# Sequence changes in a nanobody against a bacterial DUF968 domain-containing protein

The target was a bacterial DUF968 domain-containing protein.

Target sequence: MRKADKSHMNRIAEIGCILCDHLGYGRTPAHLHHIREGQGMSQRASNFLVVPLCPEHHQGNSGVHGLGEKGFYTRYKLSELDLLAMTIEKLYDNIR

Starting nanobody (VHH) binder, numbered sequentially along the chain: QVKLEESGGGSVQTGGSLRLTCAASGRGIIIYFLGWFRQAPGKEREFVSGIFILIDVPGYADSVKGRFTISRDNAKNTVDLQMNSLKPEDTAIYYCAAIVRSLDPPNSRARMYWGQGTQVTVSS

Modelled complex:
């Protein structure tokens, strides 16, 4: 893993779950989710495209894996790319 | 408003090269990300390459590592994608993508914006 990738992923993890933040649930511990949106038949996306999600929003019945891409959008009106945009904005705000 | 303009697409033979350029423009904006996604007919759109502006570090999909190189000019809101050793599997519409926040109104959320796309065709 490149040093820049490791530093990026660490900063992302420190945000906490980006969906909990959006929903107003406060800060929750998060795992890094490699975005599946924008992946074809190839391997998973690089460590570059990650968003922080708590276990429930990552793997649970109300999360990206449990609901699938369409179900997640239907429930939250957010795609994985929207989560990425929110993550990057939050990262920028934390640096400033 | 935010405008994304792609250029550089076209047709080449297997093993050839193309260079794509995307220019982002707009008044009162912050650009967090510039990059490319691509979509072949009948397939889902997939990430190709991009740069997160805050860290100035490029990222690549595994399928293009070692063949494609993304770069930007720090003085400009442009990115170039140099595509070498092209394969028929690289045939797709390539879309410039940007994560941009408008400063007017001041409470705007960052959003993903897309260009119109440019066709890349790699023949056998």

All structures and binding outcomes are computed predictions, with no experimental measurements behind them.

## Design 1: Arg101→Leu

With the starting binder as the template, the predicted interface after Arg101→Leu was far less stable. Arg101, in CDR3, had formed salt bridges with target Glu89 and Asp93, which an uncharged leucine cannot make. Their loss was a likely cause, although the variant could not be placed reliably on the target. The change was discarded.

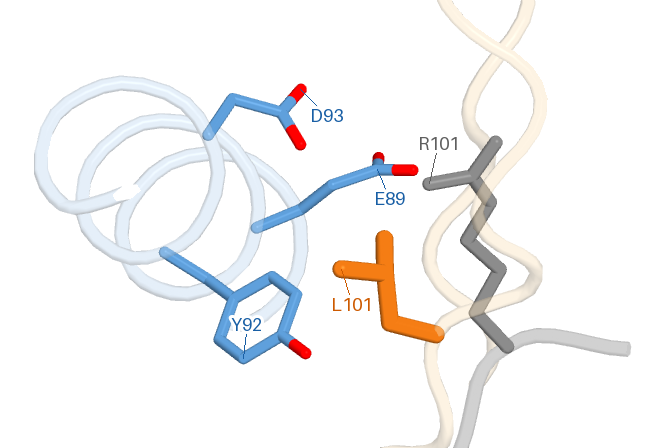
Arg101→Leu laid onto the template's pose, with the old side chain in gray, the new one in orange and target Glu89, Tyr92 and Asp93 in blue. Dashes in these pictures mark polar contacts in a single prediction; the text counts only contacts that most of the models share.

## Design 2: Ile51→Val

With Ile51→Val in the binder, predicted binding held about steady. This CDR2 residue only grazed target Phe48 in either form, so removing a methyl group apparently cost little. The template kept Ile51.

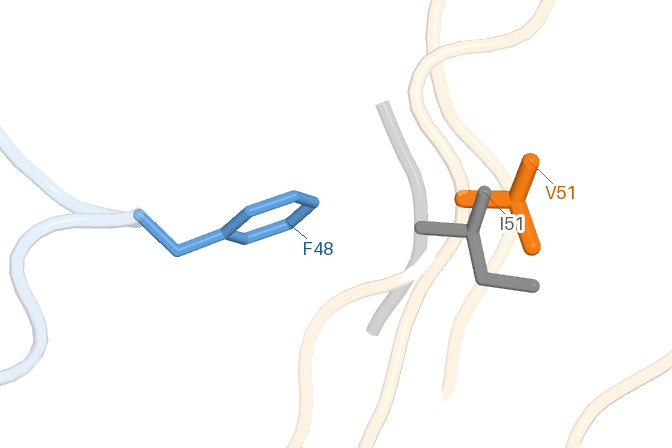
Ile51→Val beside target Phe48.

## Design 3: Tyr32→Phe/Ser108→Tyr/Arg109→Glu

The computed effect of Tyr32→Phe/Ser108→Tyr/Arg109→Glu on binding was negative. In CDR1, Tyr32 had rested against target Ile88, Glu89 and Tyr92. In CDR3, Ser108 had brushed target Glu89, and Arg109 had brushed target Met86 and Glu89.

A new glutamate near an acidic target residue may have been unfavorable, but the lost hydroxyl at position 32 or the added bulk at 108 could also have mattered. No dependable pose emerged, and the template was retained.

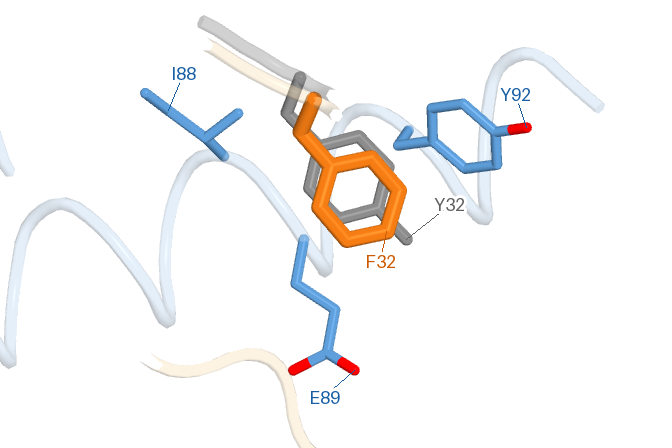
Tyr32→Phe with target Ile88, Glu89 and Tyr92.

## Design 4: Pro58→Phe/Arg101→Leu/Arg109→Ser

After Pro58→Phe/Arg101→Leu/Arg109→Ser, the modelled interface was less stable. The design again removed the salt bridges from binder Arg101 to target Glu89 and Asp93. Binder Pro58 had made only marginal contact with target Phe48, as had binder Arg109 with target Met86 and Glu89. The new pose was uncertain, but Arg101→Leu was the leading suspect because it had been harmful alone. None of the changes was kept.

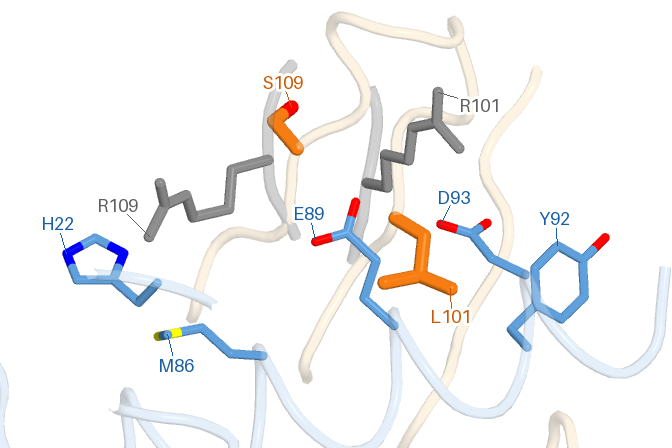
Arg101→Leu/Arg109→Ser laid onto the template's pose, with target His22, Met86, Glu89, Tyr92 and Asp93.

## Design 5: Val57→Thr

Predicted binding was essentially unchanged by Val57→Thr. Valine and threonine have similar branched shapes, and at this CDR2 position each only skimmed target Phe48. The added hydroxyl found no evident partner, and the template stayed as it was.

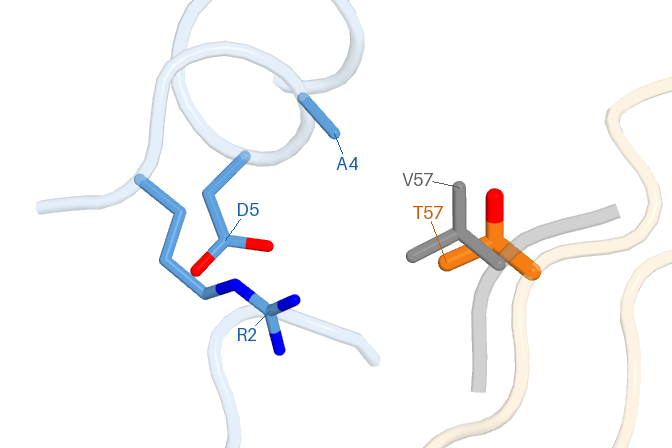
Val57→Thr with target Arg2, Ala4 and Asp5.

## Design 6: Phe33→Leu/Val57→Phe/Arg111→Lys

Phe33→Leu/Val57→Phe/Arg111→Lys had a positive effect on predicted binding. Where binder Val57 had scarcely reached the target, Phe57 lay against target Ala4, Asp5, His8 and Phe48, spanning the N-terminal helix and a loop. Leu33 in CDR1 preserved contact with target Phe48. Lys111 in CDR3 grazed target Ala85, whereas the arginine had had no consistent partner. Framework Phe47 also gained contact with target Ser46.

The larger surface covered at position 57 was the most apparent explanation, although that change was not tested alone. This design became the template.

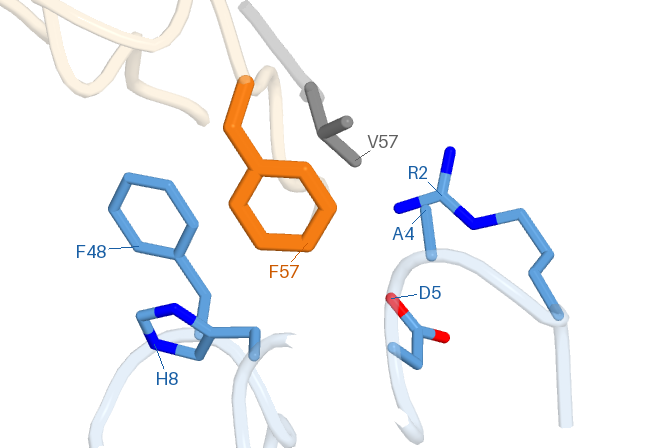
Val57→Phe with target Arg2, Ala4, Asp5, His8 and Phe48.

## Design 7: Ile99→Tyr

The interface after Ile99→Tyr was predicted to be more stable. In CDR3, Ile99 had contacted target Leu84 and Ala85. The longer tyrosine kept those contacts, reached target Leu81 and hydrogen-bonded to the backbone of Leu81 and Asp82, suggesting that a ring with a polar tip suited this part of the helix.

The pose also shifted. Binder Tyr32 left target Tyr92, gaining contact with Ala85 and a hydrogen bond to Glu89. Framework Phe37 met target Gln39, while framework Phe47 lost its backbone hydrogen bond with target Gly38. Tyr99 entered the template.

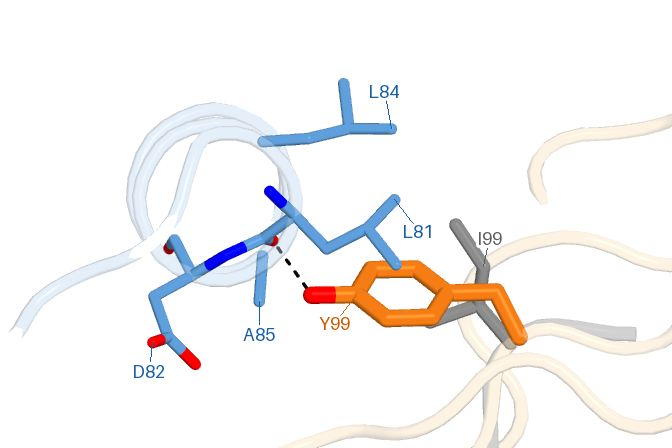
Ile99→Tyr with target Leu81, Asp82, Leu84 and Ala85, the previous binder laid onto the new pose.

## Design 8: Ile55→Leu/Phe57→Tyr/Gly59→Asp

With Ile55→Leu/Phe57→Tyr/Gly59→Asp in CDR2, predicted binding worsened sharply. Binder Ile55 had nestled against target Leu91, Tyr92 and Ile95, and binder Phe57 against target Ala4, His8 and Phe48. Binder Gly59 had lightly touched target Arg2 and Phe48.

Altered branching, an added hydroxyl and a new charge could each have disturbed this largely nonpolar packing. The design did not separate these possibilities and gave no trustworthy pose, and the template was retained.

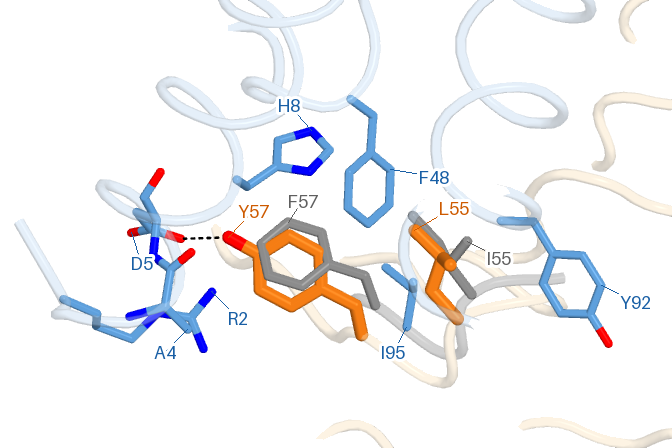
Ile55→Leu/Phe57→Tyr with target residues including Ala4, His8, Phe48, Tyr92 and Ile95.

## Design 9: Tyr32→Val/Pro58→Val/Gly59→Trp

The expected effect of Tyr32→Val/Pro58→Val/Gly59→Trp on binding was strongly negative. Binder Tyr32 had covered target Ala85, Ile88 and Glu89 and hydrogen-bonded to the glutamate, and valine has neither its reach nor its hydroxyl. The backbone of binder Pro58 had hydrogen-bonded to target Arg2, and replacing it while putting tryptophan in place of the adjacent glycine may have distorted CDR2. These remained inferences, since the binding mode was unresolved. The changes were dropped.

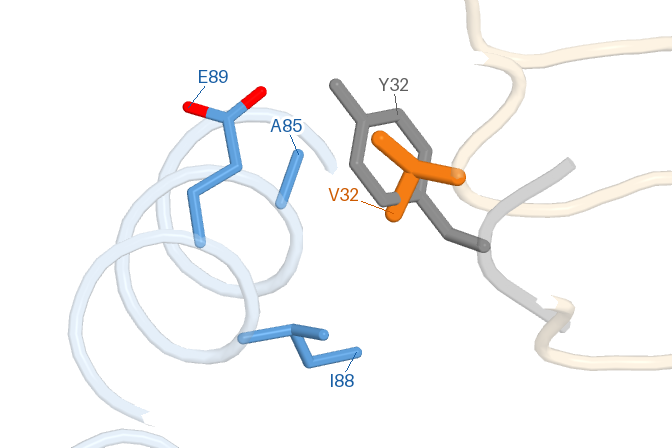
Tyr32→Val with target Ala85, Ile88 and Glu89.

## Design 10: Ile30→Arg/Phe52→Leu/Tyr99→Ile

After Ile30→Arg/Phe52→Leu/Tyr99→Ile, the modelled interface was far more stable. In CDR1, Arg30 formed a salt bridge with target Glu89, which the isoleucine had hardly reached. In CDR2, Leu52 retained the phenylalanine's contacts with target Phe48 and Ile88 but gave up His8, Leu49 and Leu84. The restored Ile99 rested only on target Leu81, without the tyrosine's hydrogen bonds.

Elsewhere, binder Leu33 gained target Leu49, and binder Ala110 settled on target Leu81 and hydrogen-bonded through its backbone to Asp82. Salt bridges from binder Arg101 to target Glu89 and from binder Arg109 to target Asp82 disappeared.

Arg30 may have taken over from Arg101 while the smaller side chains allowed a closer fit, but no single change could be credited. The design became the template, so Tyr99 was given up despite its earlier benefit.

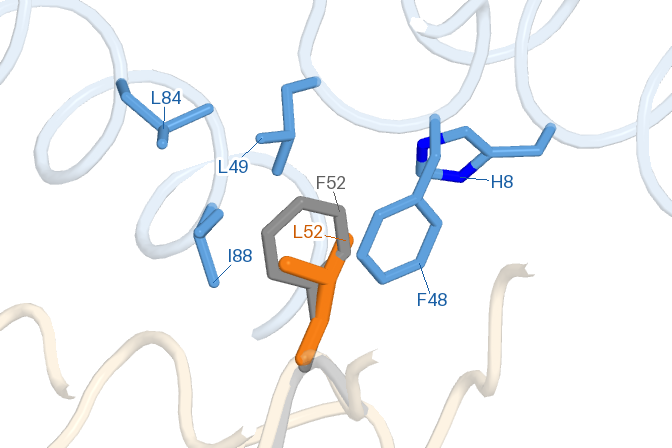
Phe52→Leu with target His8, Phe48, Leu49, Leu84 and Ile88.

## Design 11: Ile55→Arg

Predicted binding worsened with Ile55→Arg. The isoleucine had occupied a hydrophobic patch formed by target Leu91, Tyr92 and Ile95, whereas the arginine left it and sat near the positive charge of target Arg11. Lost packing and repulsion probably outweighed the return of the salt bridge between binder Arg101 and target Glu89. The template kept Ile55.

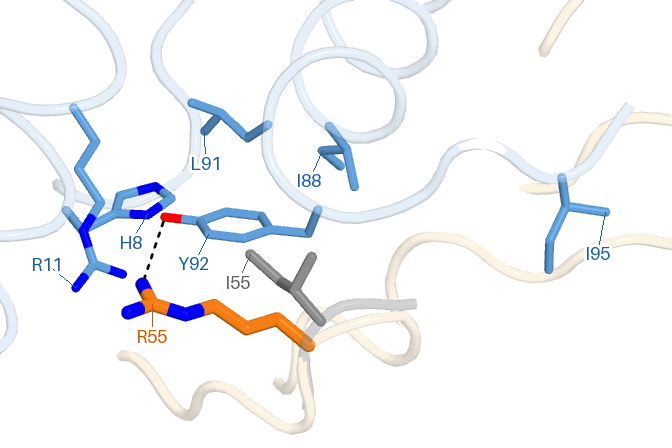
Ile55→Arg with target His8, Arg11, Ile88, Leu91, Tyr92 and Ile95.

## Design 12: Ile51→Met/Ile55→Ala/Met112→Arg

Ile51→Met/Ile55→Ala/Met112→Arg had a large negative effect on computed binding. Binder Ala55 retained only a glancing contact with Leu91 of the target's hydrophobic patch, and binder position 51 lost its slight contact with target Phe48. In CDR3, Met112 had leaned on target Glu37, while Arg112 lay against target Leu81.

Hydrogen bonds from framework Glu44 to target Ser42 and between the backbones of framework Arg45 and target Gly40 were also lost. The result fitted a need for hydrophobic bulk at position 55, though the loosened hold on the target loop may have contributed. The template was unchanged.

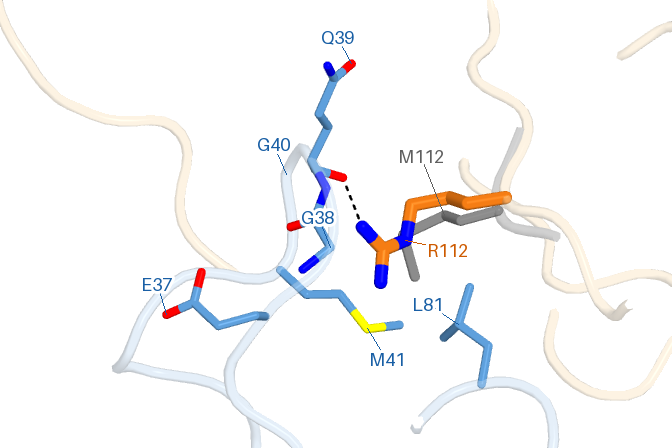
Met112→Arg with target Glu37 through Met41 and Leu81.

## Design 13: Arg109→Lys

The predicted interface after Arg109→Lys was about as stable as before. Binder Arg109 had rested on target Tyr73, whereas the lysine contacted target Asp82 and hydrogen-bonded to the backbone of target Lys77. Binder Ala110 lost its packing against that aspartate. With the charge preserved, the exchanges appeared to balance, and the template kept Arg109.

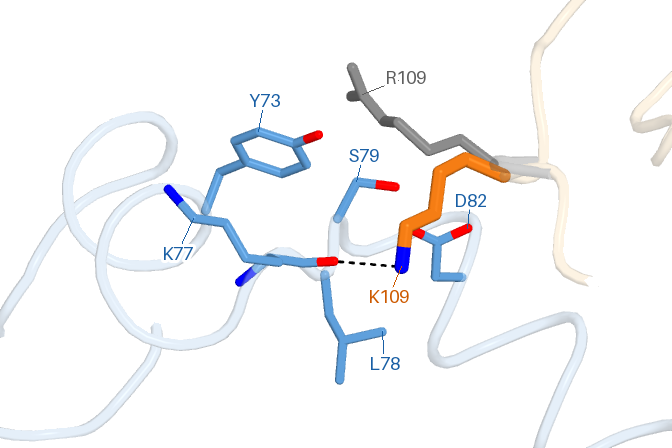
Arg109→Lys with target Tyr73, Lys77, Leu78, Ser79 and Asp82.

## Design 14: Asn107→Asp

With Asn107→Asp in the binder, expected binding stayed roughly level. Neither residue at this CDR3 position made lasting contact with the target, which probably explained why the new charge was tolerated. Binder Ala110 again lost its packing against target Asp82 at no evident cost. The change was not adopted.

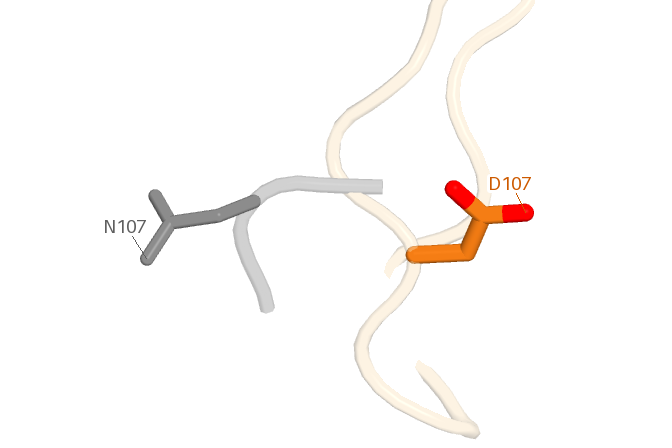
Asn107→Asp, the previous binder laid onto the new pose, with no target residue close enough to draw.

## Design 15: Lys111→Arg

The effect of Lys111→Arg on predicted binding was approximately neutral. Both positively charged side chains only brushed target Leu81. The tolerance of this reversion suggested that position 111 had contributed little in design 6, although the surrounding sequence now differed. Lys111 remained in the template.

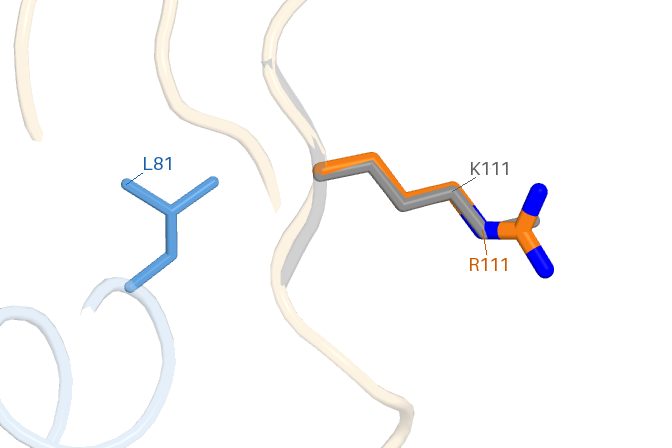
Lys111→Arg beside target Leu81.

## Design 16: Tyr32→Gly/Ala110→Gly/Lys111→Ser

After Tyr32→Gly/Ala110→Gly/Lys111→Ser, the computed interface was much less stable. Binder Gly32 replaced the tyrosine's contacts at target Ala85, Ile88 and Glu89 with a backbone hydrogen bond to target Tyr92. Binder Gly110 lost the alanine's hold on target Leu81 and Asp82, and position 111 grazed target Ala85 instead of Leu81.

The pose shifted, breaking the salt bridge from binder Arg30 to target Glu89 and separating binder Leu33 and Phe37 from target Leu49 and Gly38, respectively. New contacts, including binder Leu54 on target Ile95, did not compensate. The glycines probably removed packing and made the loops more flexible. The design was set aside.

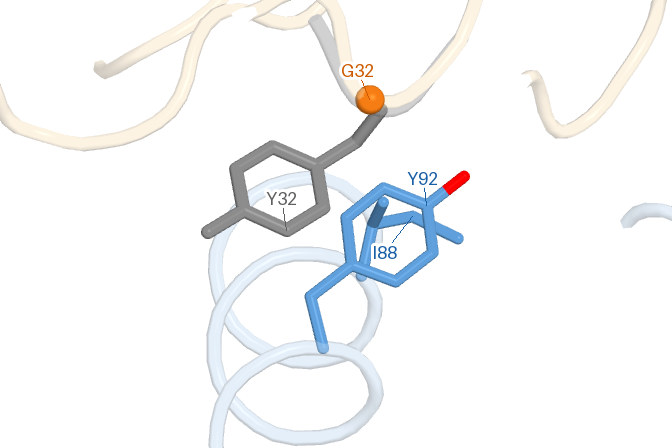
Tyr32→Gly with target Ile88 and Tyr92, the previous binder laid onto the new pose.

## Design 17: Leu33→Phe/Phe57→Thr/Pro105→Asn

Predicted binding worsened greatly with Leu33→Phe/Phe57→Thr/Pro105→Asn. Binder positions 33 and 57 both still contacted target Phe48, but the former lost target Leu49 and the latter lost target Ala4 and His8. Position 105 in CDR3 had no consistent target contact in either form.

The binder moved, and its Arg30 lost the salt bridge with target Glu89 while its Tyr32 slid from target Ala85 and Ile88 to Tyr92. Threonine had matched valine in design 5, so any cost at position 57 more likely came from losing the ring than from adding polarity. The changes were not isolated, and none was kept.

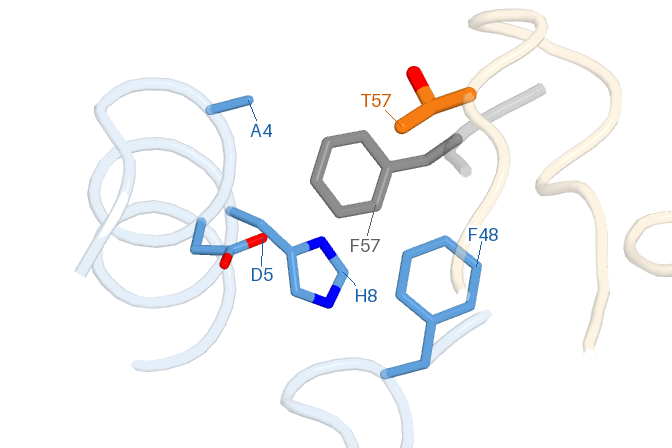
Phe57→Thr with target Ala4, Asp5, His8 and Phe48.

## Final sequence and target preferences

Design 10 was the best overall, with a confidently modelled interface and far better predicted binding than the starting nanobody. Its net changes were Ile30→Arg/Phe33→Leu/Phe52→Leu/Val57→Phe/Arg111→Lys.

Final sequence: QVKLEESGGGSVQTGGSLRLTCAASGRGIRIYLLGWFRQAPGKEREFVSGILILIDFPGYADSVKGRFTISRDNAKNTVDLQMNSLKPEDTAIYYCAAIVRSLDPPNSRAKMYWGQGTQVTVSS

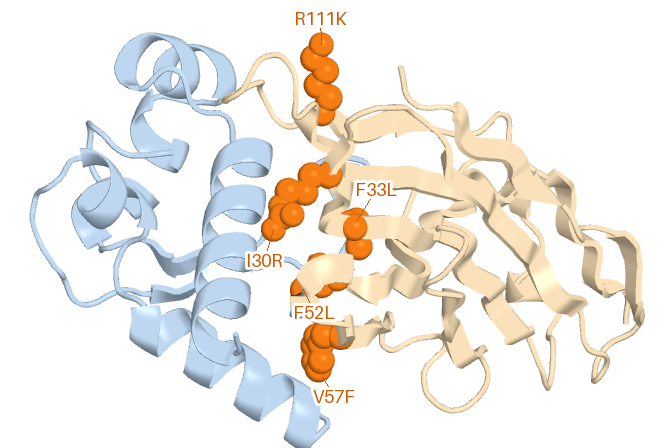
The final complex, with the target in pale blue, the binder in pale orange and side chains that differ from the start as orange spheres.

The predictions favored hydrophobic coverage of target Phe48 and the neighboring helices. On the binder, this meant leucines at 33 and 52, a phenylalanine at 57 reaching target Ala4 and His8, and aliphatic side chains at 54 and 55 along target Ile88, Leu91, Tyr92 and Ile95. They also favored a positive partner for target Glu89, supplied first by binder Arg101 and later by Arg30, alongside the ring and hydroxyl of binder Tyr32. Binder Ile99 and Ala110 covered target Leu81, while framework Phe37, Glu44 through Phe47 and Trp114 held the target loop running from Gly38 to Leu49.

Conservative changes were tolerated at binder positions 51, 107, 109 and 111. The predictions disfavored removing the partner of target Glu89 without a replacement, and placing a positive charge at binder position 55, near target Arg11. They also disfavored designs that shrank binder Tyr32, Ile55, Phe57 or Ala110, or replaced Pro58 or Gly59, although that evidence came only from combined changes.